# Reading a minibinder's interface with a Streptomyces RHS repeat protein

The starting design is a 67-residue minibinder with an opening loop and three helices, set against a surface made largely of strands. Its target is an RHS repeat domain-containing protein from Streptomyces sviceus, possibly just one domain of it.

Target sequence: MLAYTADGNVDTYTDPGGVTDYEWDAANRLASLTGPANKKTTYEYDSNDVRTKTTYPGNTVQSVTLDNSGRPTGIRNIGPSGRVASDLSYTYAYTAGIESLDGIKIRSLTDNLSRTRTTYQYDSAGRASLAEEVDQSGRKTSLQYCHDPAGNLLSQGSIPGCPGSTVYTYNDTSELIARNGITTNW

Starting binder: GGFFIFIMSKEVLVDIVFKYYRKIKNGEYLDEDEREVIKHILEEAKEEFKNNPSIVKIIEEILKRLQ

The binder's opening loop rests on target P72 and I75. Helix 1 runs across target Y90, D111, Y120, Y145 and the stretch from L153 to Q156. Helix 2 meets target Y56, T60, N77 and the loop from G79 to R83, while helix 3 leans on target L153 and L154.

All structures and binding effects here come from computer prediction, not laboratory measurement. Each mutant carries swaps in the binder and is compared with the baseline, the best design so far.

## 1. Positions 11 and 31

The swaps are E to K at position 11 and D to E at position 31. E11, in helix 1, grazes target Y122 and A128, while loop residue D31 forms a salt bridge with target R83. Does this mutant improve on the baseline?

Prediction: No, it is a large step backward.

The mutant finds no reliable placement on the target, so there are no new contacts to read. Reversing a charge or lengthening a salt-bridging side chain could each be responsible.

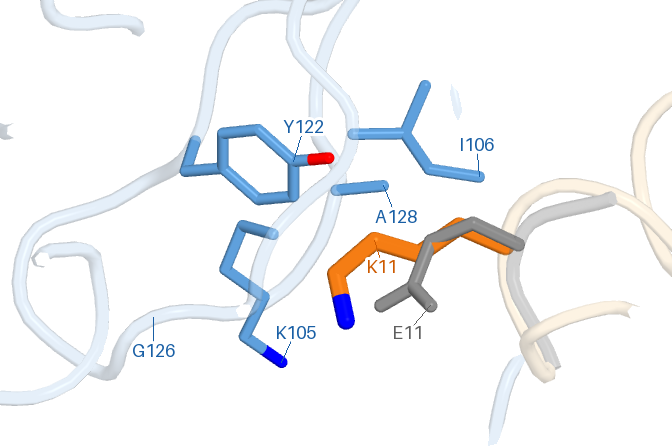
E to K at position 11, laid onto the earlier pose near target Y122 and A128, with the old side chain gray, the new one orange and target residues blue. Dashes in these pictures mark polar contacts in a single prediction; some don't hold up in repeat predictions, and the text doesn't count them.

## 2. Positions 8 and 32

Now take M to V at position 8 and E to Y at position 32. M8, in the opening loop, packs against target I75, and E32, in helix 2, brushes target P80. Is this likely to hurt the interaction?

Prediction: Yes, it likely does.

The binder shifts. V8 now meets target Y90 and I106, Y32 rests on target P80, and binder E44 gains a hydrogen bond to target Y56. Short, branched valine may lack the reach for I75, though the new tyrosine could also drive the shift.

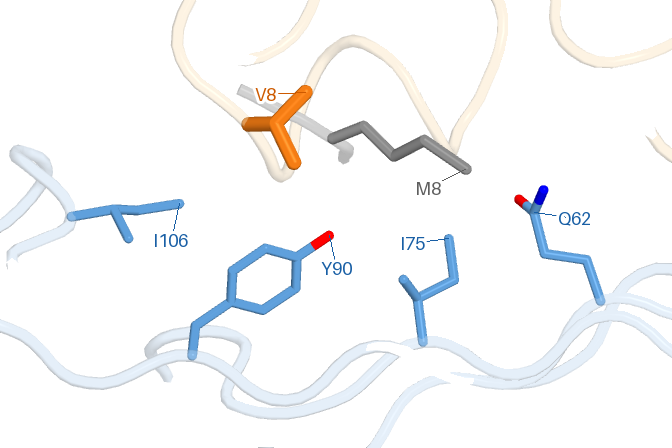
M to V at position 8, with target Q62, I75, Y90 and I106.

## 3. Positions 18 and 22

Both swaps fall in helix 1: F to G at position 18 and R to E at position 22. F18 lies against target S155 and Q156, and R22 hydrogen-bonds to that same Q156. Gain, loss or no change?

Prediction: A loss.

Neither new residue keeps a steady contact. The binder moves, gaining packing in its opening loop but losing the hydrogen bond from its D15 to target Y120. Glycine removes the ring and tends to loosen helices, while glutamate cannot donate arginine's hydrogen bond, so both may contribute.

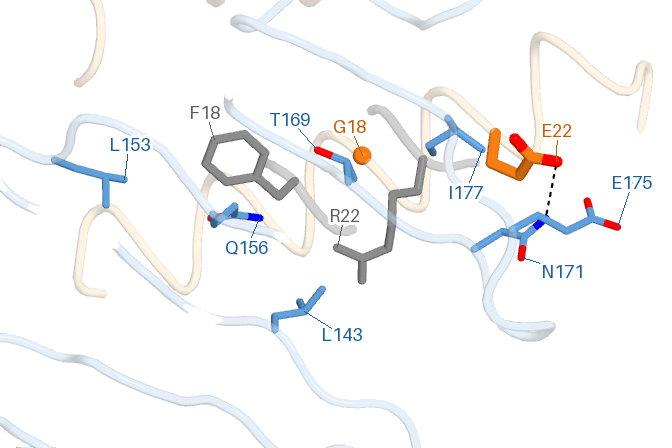
F to G at position 18 and R to E at position 22, near target L143, L153 and Q156.

## 4. Positions 34 and 54

Consider E to F at position 34 and S to Y at position 54. E34, in helix 2, only skims target R83 and A85, while S54, in helix 3, sits against target L154. Is this a better binder than the baseline?

Prediction: No, it is a step backward.

Y54 reaches target L154 and S155, and F34 hardly meets target A85. The pose changes, and binder K19 trades its salt bridge with target D111 for a hydrogen bond to target T118. The added bulk may push the binder off its established contacts.

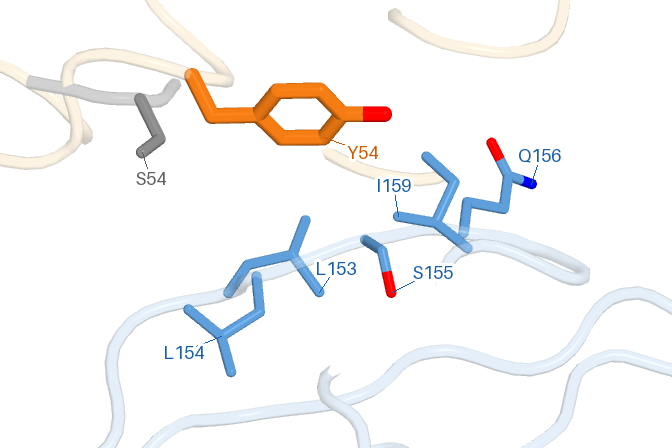
S to Y at position 54, with target L153, L154, S155 and Q156.

## 5. Positions 1 and 33

Here we have G to E at position 1 and D to Y at position 33. G1 grazes target L30. D33, in helix 2, nestles into the target loop from G79 to R83, hydrogen-bonding to the backbone and side chain of S81 and forming a salt bridge with R83. Should we expect harm to binding?

Prediction: Yes, severe harm.

No dependable pose emerges. The likelier cause is position 33, where a bulky, uncharged ring replaces a compact carboxylate that matches the loop's hydrogen-bond donors and positive charge.

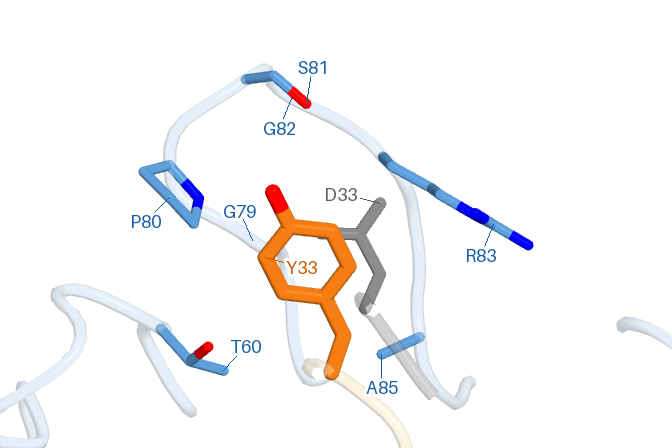
D to Y at position 33, with target P80, S81 and R83.

## 6. Positions 36 and 55

Next come E to R at position 36 and I to L at position 55. E36, in helix 2, rests on target P80, and I55, in helix 3, on target L153. Does binding rise, fall or hold?

Prediction: It holds about level.

R36 still lies against P80, while L55 meets L153 only lightly and binder F18 loses its packing on target S155. The contact with proline probably uses the side chain's carbon stem, which either charged residue supplies.

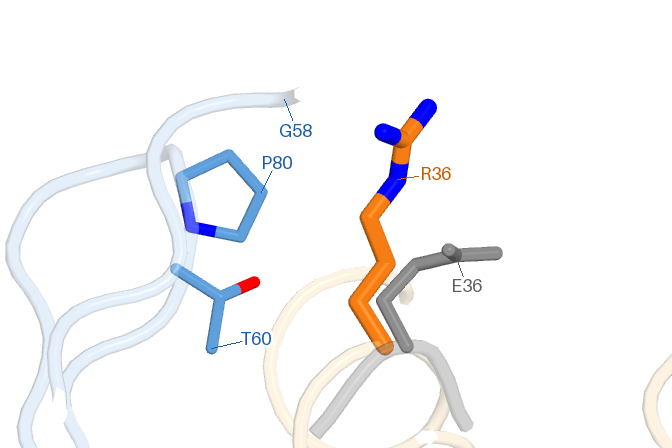
E to R at position 36, with target G58, T60 and P80.

## 7. Positions 11 and 14

In helix 1, try E to Q at position 11 and V to T at position 14. E11 brushes target Y122 and A128, and V14 packs against target Y145 and L153. Is this an improvement over the baseline?

Prediction: Yes, and the mutant becomes the new baseline, carrying both swaps forward.

Q11 settles against target I106 and Y120 and hydrogen-bonds to target Y145. T14 keeps the contact with target L153, which binder F18 now also reaches. A neutral amide may tuck among these residues more easily than a charged group, although threonine could share the credit.

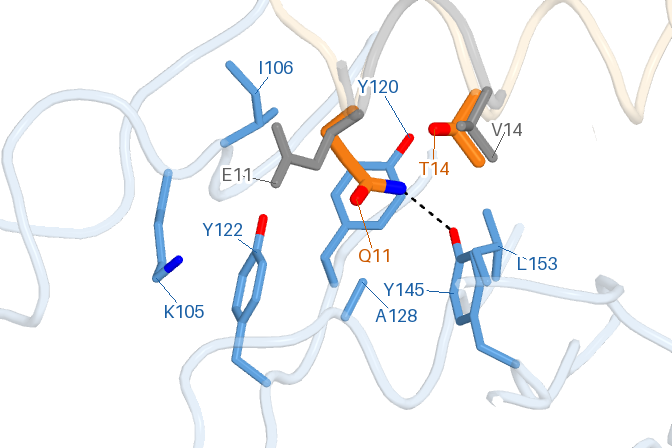
E to Q at position 11 and V to T at position 14, with target I106, Y120, Y145 and L153.

## 8. Positions 32 and 33

This mutant has E to K at position 32 and D to L at position 33. E32 skims target P80, while D33 bonds with target S81 and R83. Is the interaction likely to suffer?

Prediction: Yes, badly.

K32 makes no lasting contact. L33 fits against target G79, R83 and A85, but the hydrogen bonds and salt bridge are gone, and binder Q11 switches its hydrogen bond from target Y145 to Y122. Leucine is shaped much like aspartate, which suggests that filling this space is not enough.

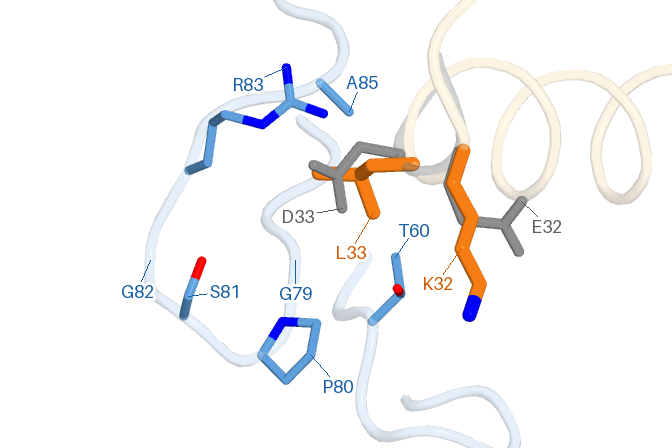
D to L at position 33 and E to K at position 32, with target G79, S81, R83 and A85.

## 9. Positions 12 and 37

Take V to A at position 12 and V to A at position 37. V12, in helix 1, packs against target Y90 and L109, and V37, in helix 2, against target T60, N77 and A85. Gain, loss or no change?

Prediction: A large loss.

A12 retains only Y90, and A37 only N77. Binder D15 also loses a hydrogen bond to target Y145. Trimming both valines probably leaves gaps under the helices, though we cannot tell which matters more.

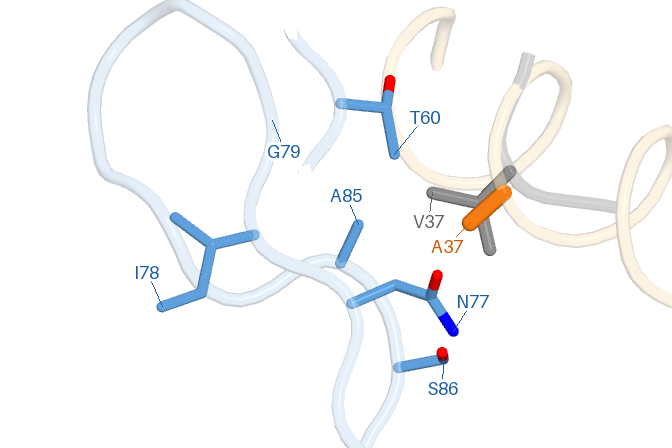
V to A at position 37, with target T60, N77 and A85.

## 10. Positions 33 and 36

The swaps are D to I at position 33 and E to S at position 36. D33 holds target S81 and R83, and E36 lies on target P80. Does this mutant outdo the baseline?

Prediction: No, it falls far behind.

Its placement is too uncertain to interpret. Tyrosine, leucine and isoleucine at position 33 have each come with a large predicted loss. Each had a partner swap, but the missing aspartate is the common thread.

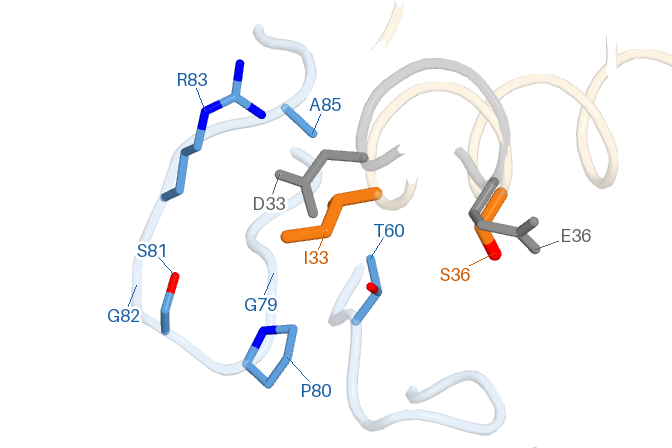
D to I at position 33 and E to S at position 36, with target P80, S81 and R83.

## 11. Positions 4 and 34

Now consider F to D at position 4 and E to D at position 34. F4, in the opening loop, has no steady target contact, and E34 grazes target R83 and A85. Would these swaps weaken binding?

Prediction: Yes, they probably would.

D4 stays clear of the target, and D34 gains a salt bridge with target R83. However, the binder shifts, its S9 leaves target I106, and its R22 loses the hydrogen bond to target Q156. The new bridge may pull the binder out of place, or losing the ring may unsettle the loop.

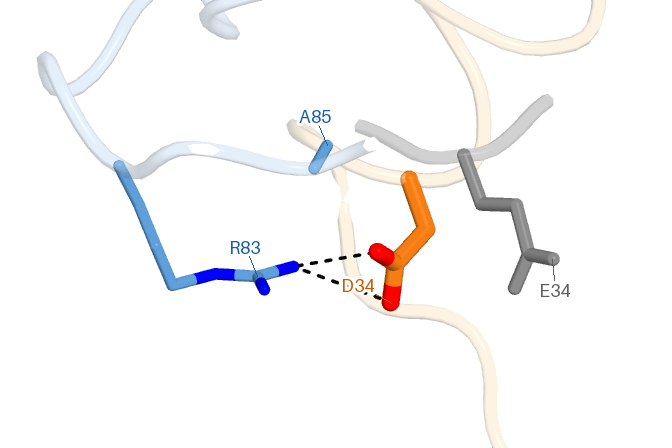
E to D at position 34, with target R83 and A85.

## 12. Positions 8 and 54

Here the swaps are M to Y at position 8 and S to N at position 54. M8 packs against target I75, while S54 now only brushes target L153 and L154. Does binding gain, lose or stay put?

Prediction: It gains, and both swaps join the baseline.

Y8 keeps the I75 contact and adds a hydrogen bond to target N77, while N54 just grazes target L154. Binder F49 gains packing on target L153, although Q11 leaves target I106 and R22 loses a salt bridge with target E133. Tyrosine seems the likelier contributor, offering a ring for the isoleucine and a hydroxyl for the asparagine.

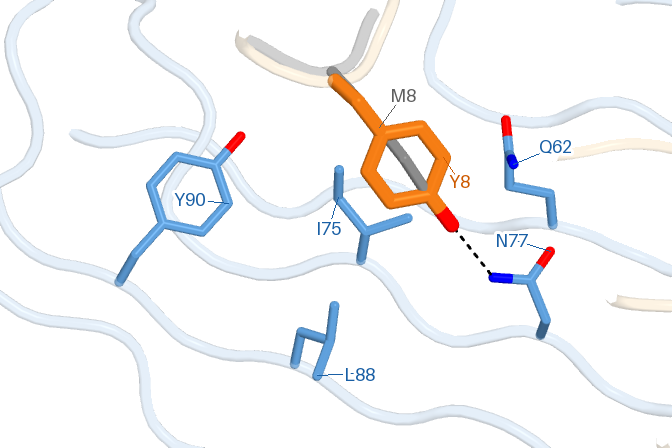
M to Y at position 8, with target Q62, I75 and N77.

## 13. Positions 1 and 22

Try G to S at position 1 and R to M at position 22. G1 has no steady contact in this baseline, and R22 hydrogen-bonds to target Q156. Is the mutant an improvement?

Prediction: No, it is a setback.

Neither new residue engages the target. The binder slides, and despite new contacts elsewhere, helix 1 loses packing on target L88, Y120 and S155. Methionine, like glutamate earlier, cannot donate a hydrogen bond to Q156, so arginine may help position this helix.

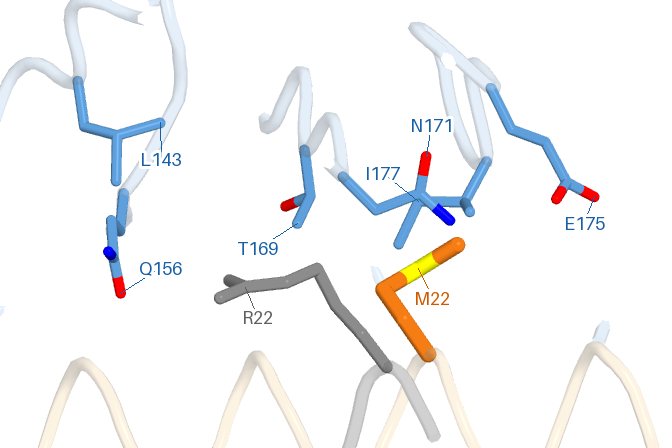
R to M at position 22, with target L143, Q156 and E175.

## 14. Positions 8 and 26

This mutant combines Y to F at position 8 with N to K at position 26. Y8 engages target I75 and N77, while N26, in helix 1, has no regular target partner. Is this likely to hurt?

Prediction: Yes, binding is expected to weaken.

F8 packs against target Q62 and I75 but cannot bond to N77, and K26 stays free. Binder S9, V12 and D15 lose contacts with target I106, L109 and Q156, respectively. The missing hydroxyl is the most direct explanation, though it is not isolated.

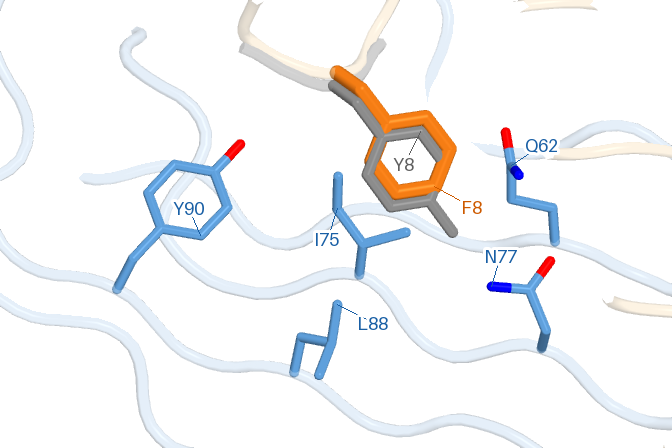
Y to F at position 8, with target Q62, I75 and N77.

## 15. Positions 8 and 12

Take Y to F at position 8 with V to I at position 12. Y8 lies on target I75 and bonds to target N77, and V12 packs against target Y90 and L109. Gain, loss or no change?

Prediction: A loss.

I12 keeps valine's partners and adds target I106. F8 stays on I75 without the N77 bond, and binder D15 again loses its hydrogen bond to target Q156. Phenylalanine has now fallen short with two different partners, pointing toward the hydroxyl and leaving isoleucine's own effect unresolved.

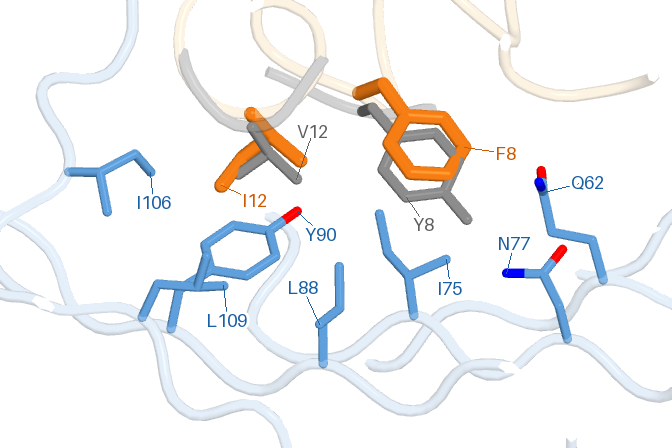
V to I at position 12 and Y to F at position 8, with target I75, N77, Y90, I106 and L109.

## What this target wants from a binder

The best design is mutant 12, carrying Y8, Q11, T14 and N54. It is predicted to bind far better than the start, with a confidently modelled interface.

Final binder: GGFFIFIYSKQVLTDIVFKYYRKIKNGEYLDEDEREVIKHILEEAKEEFKNNPNIVKIIEEILKRLQ

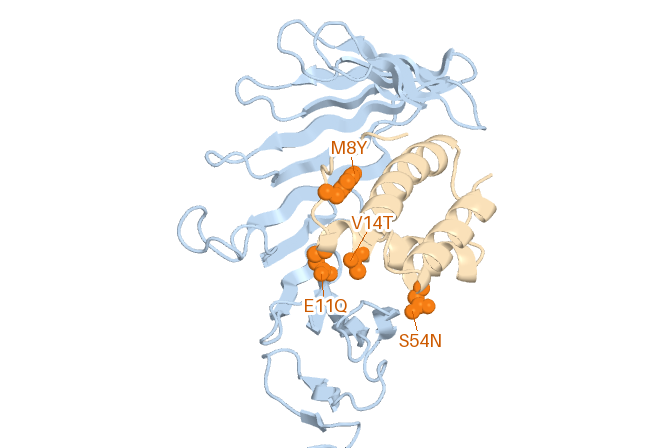
The whole final complex, with the target pale blue, the binder pale orange and side chains that differ from the start as orange spheres.

Because swaps came in pairs, individual roles remain inferences. The predictions most strongly favor a small acidic residue at binder position 33, where aspartate meets target S81 and R83, with binder D31 also pairing with R83. At position 8 they favor tyrosine, spanning target I75 and N77.

Along helix 1, they favor neutral, polar Q11 by target Y120 and Y145, together with T14 against target Y145 and L153. They also favor keeping F18 and a hydrogen-bond donor such as R22 by target Q156. Binder D15, bonding to target Y120, Y145 and Q156, and K19, pairing with target D111, belong to this modelled interface but are never varied. Valine-sized hydrophobic side chains suit position 12, over target Y90 and L109, and position 37, over target T60, N77 and A85. Position 36 appears to accept either charge on a long side chain.

The predictions argue against hydrophobic or aromatic replacements for D33, dropping the hydroxyl of Y8, shrinking both valines, and placing large rings at positions 34 and 54 together. They also disfavor new contacts that come at the cost of shifting the binder away from its established ones.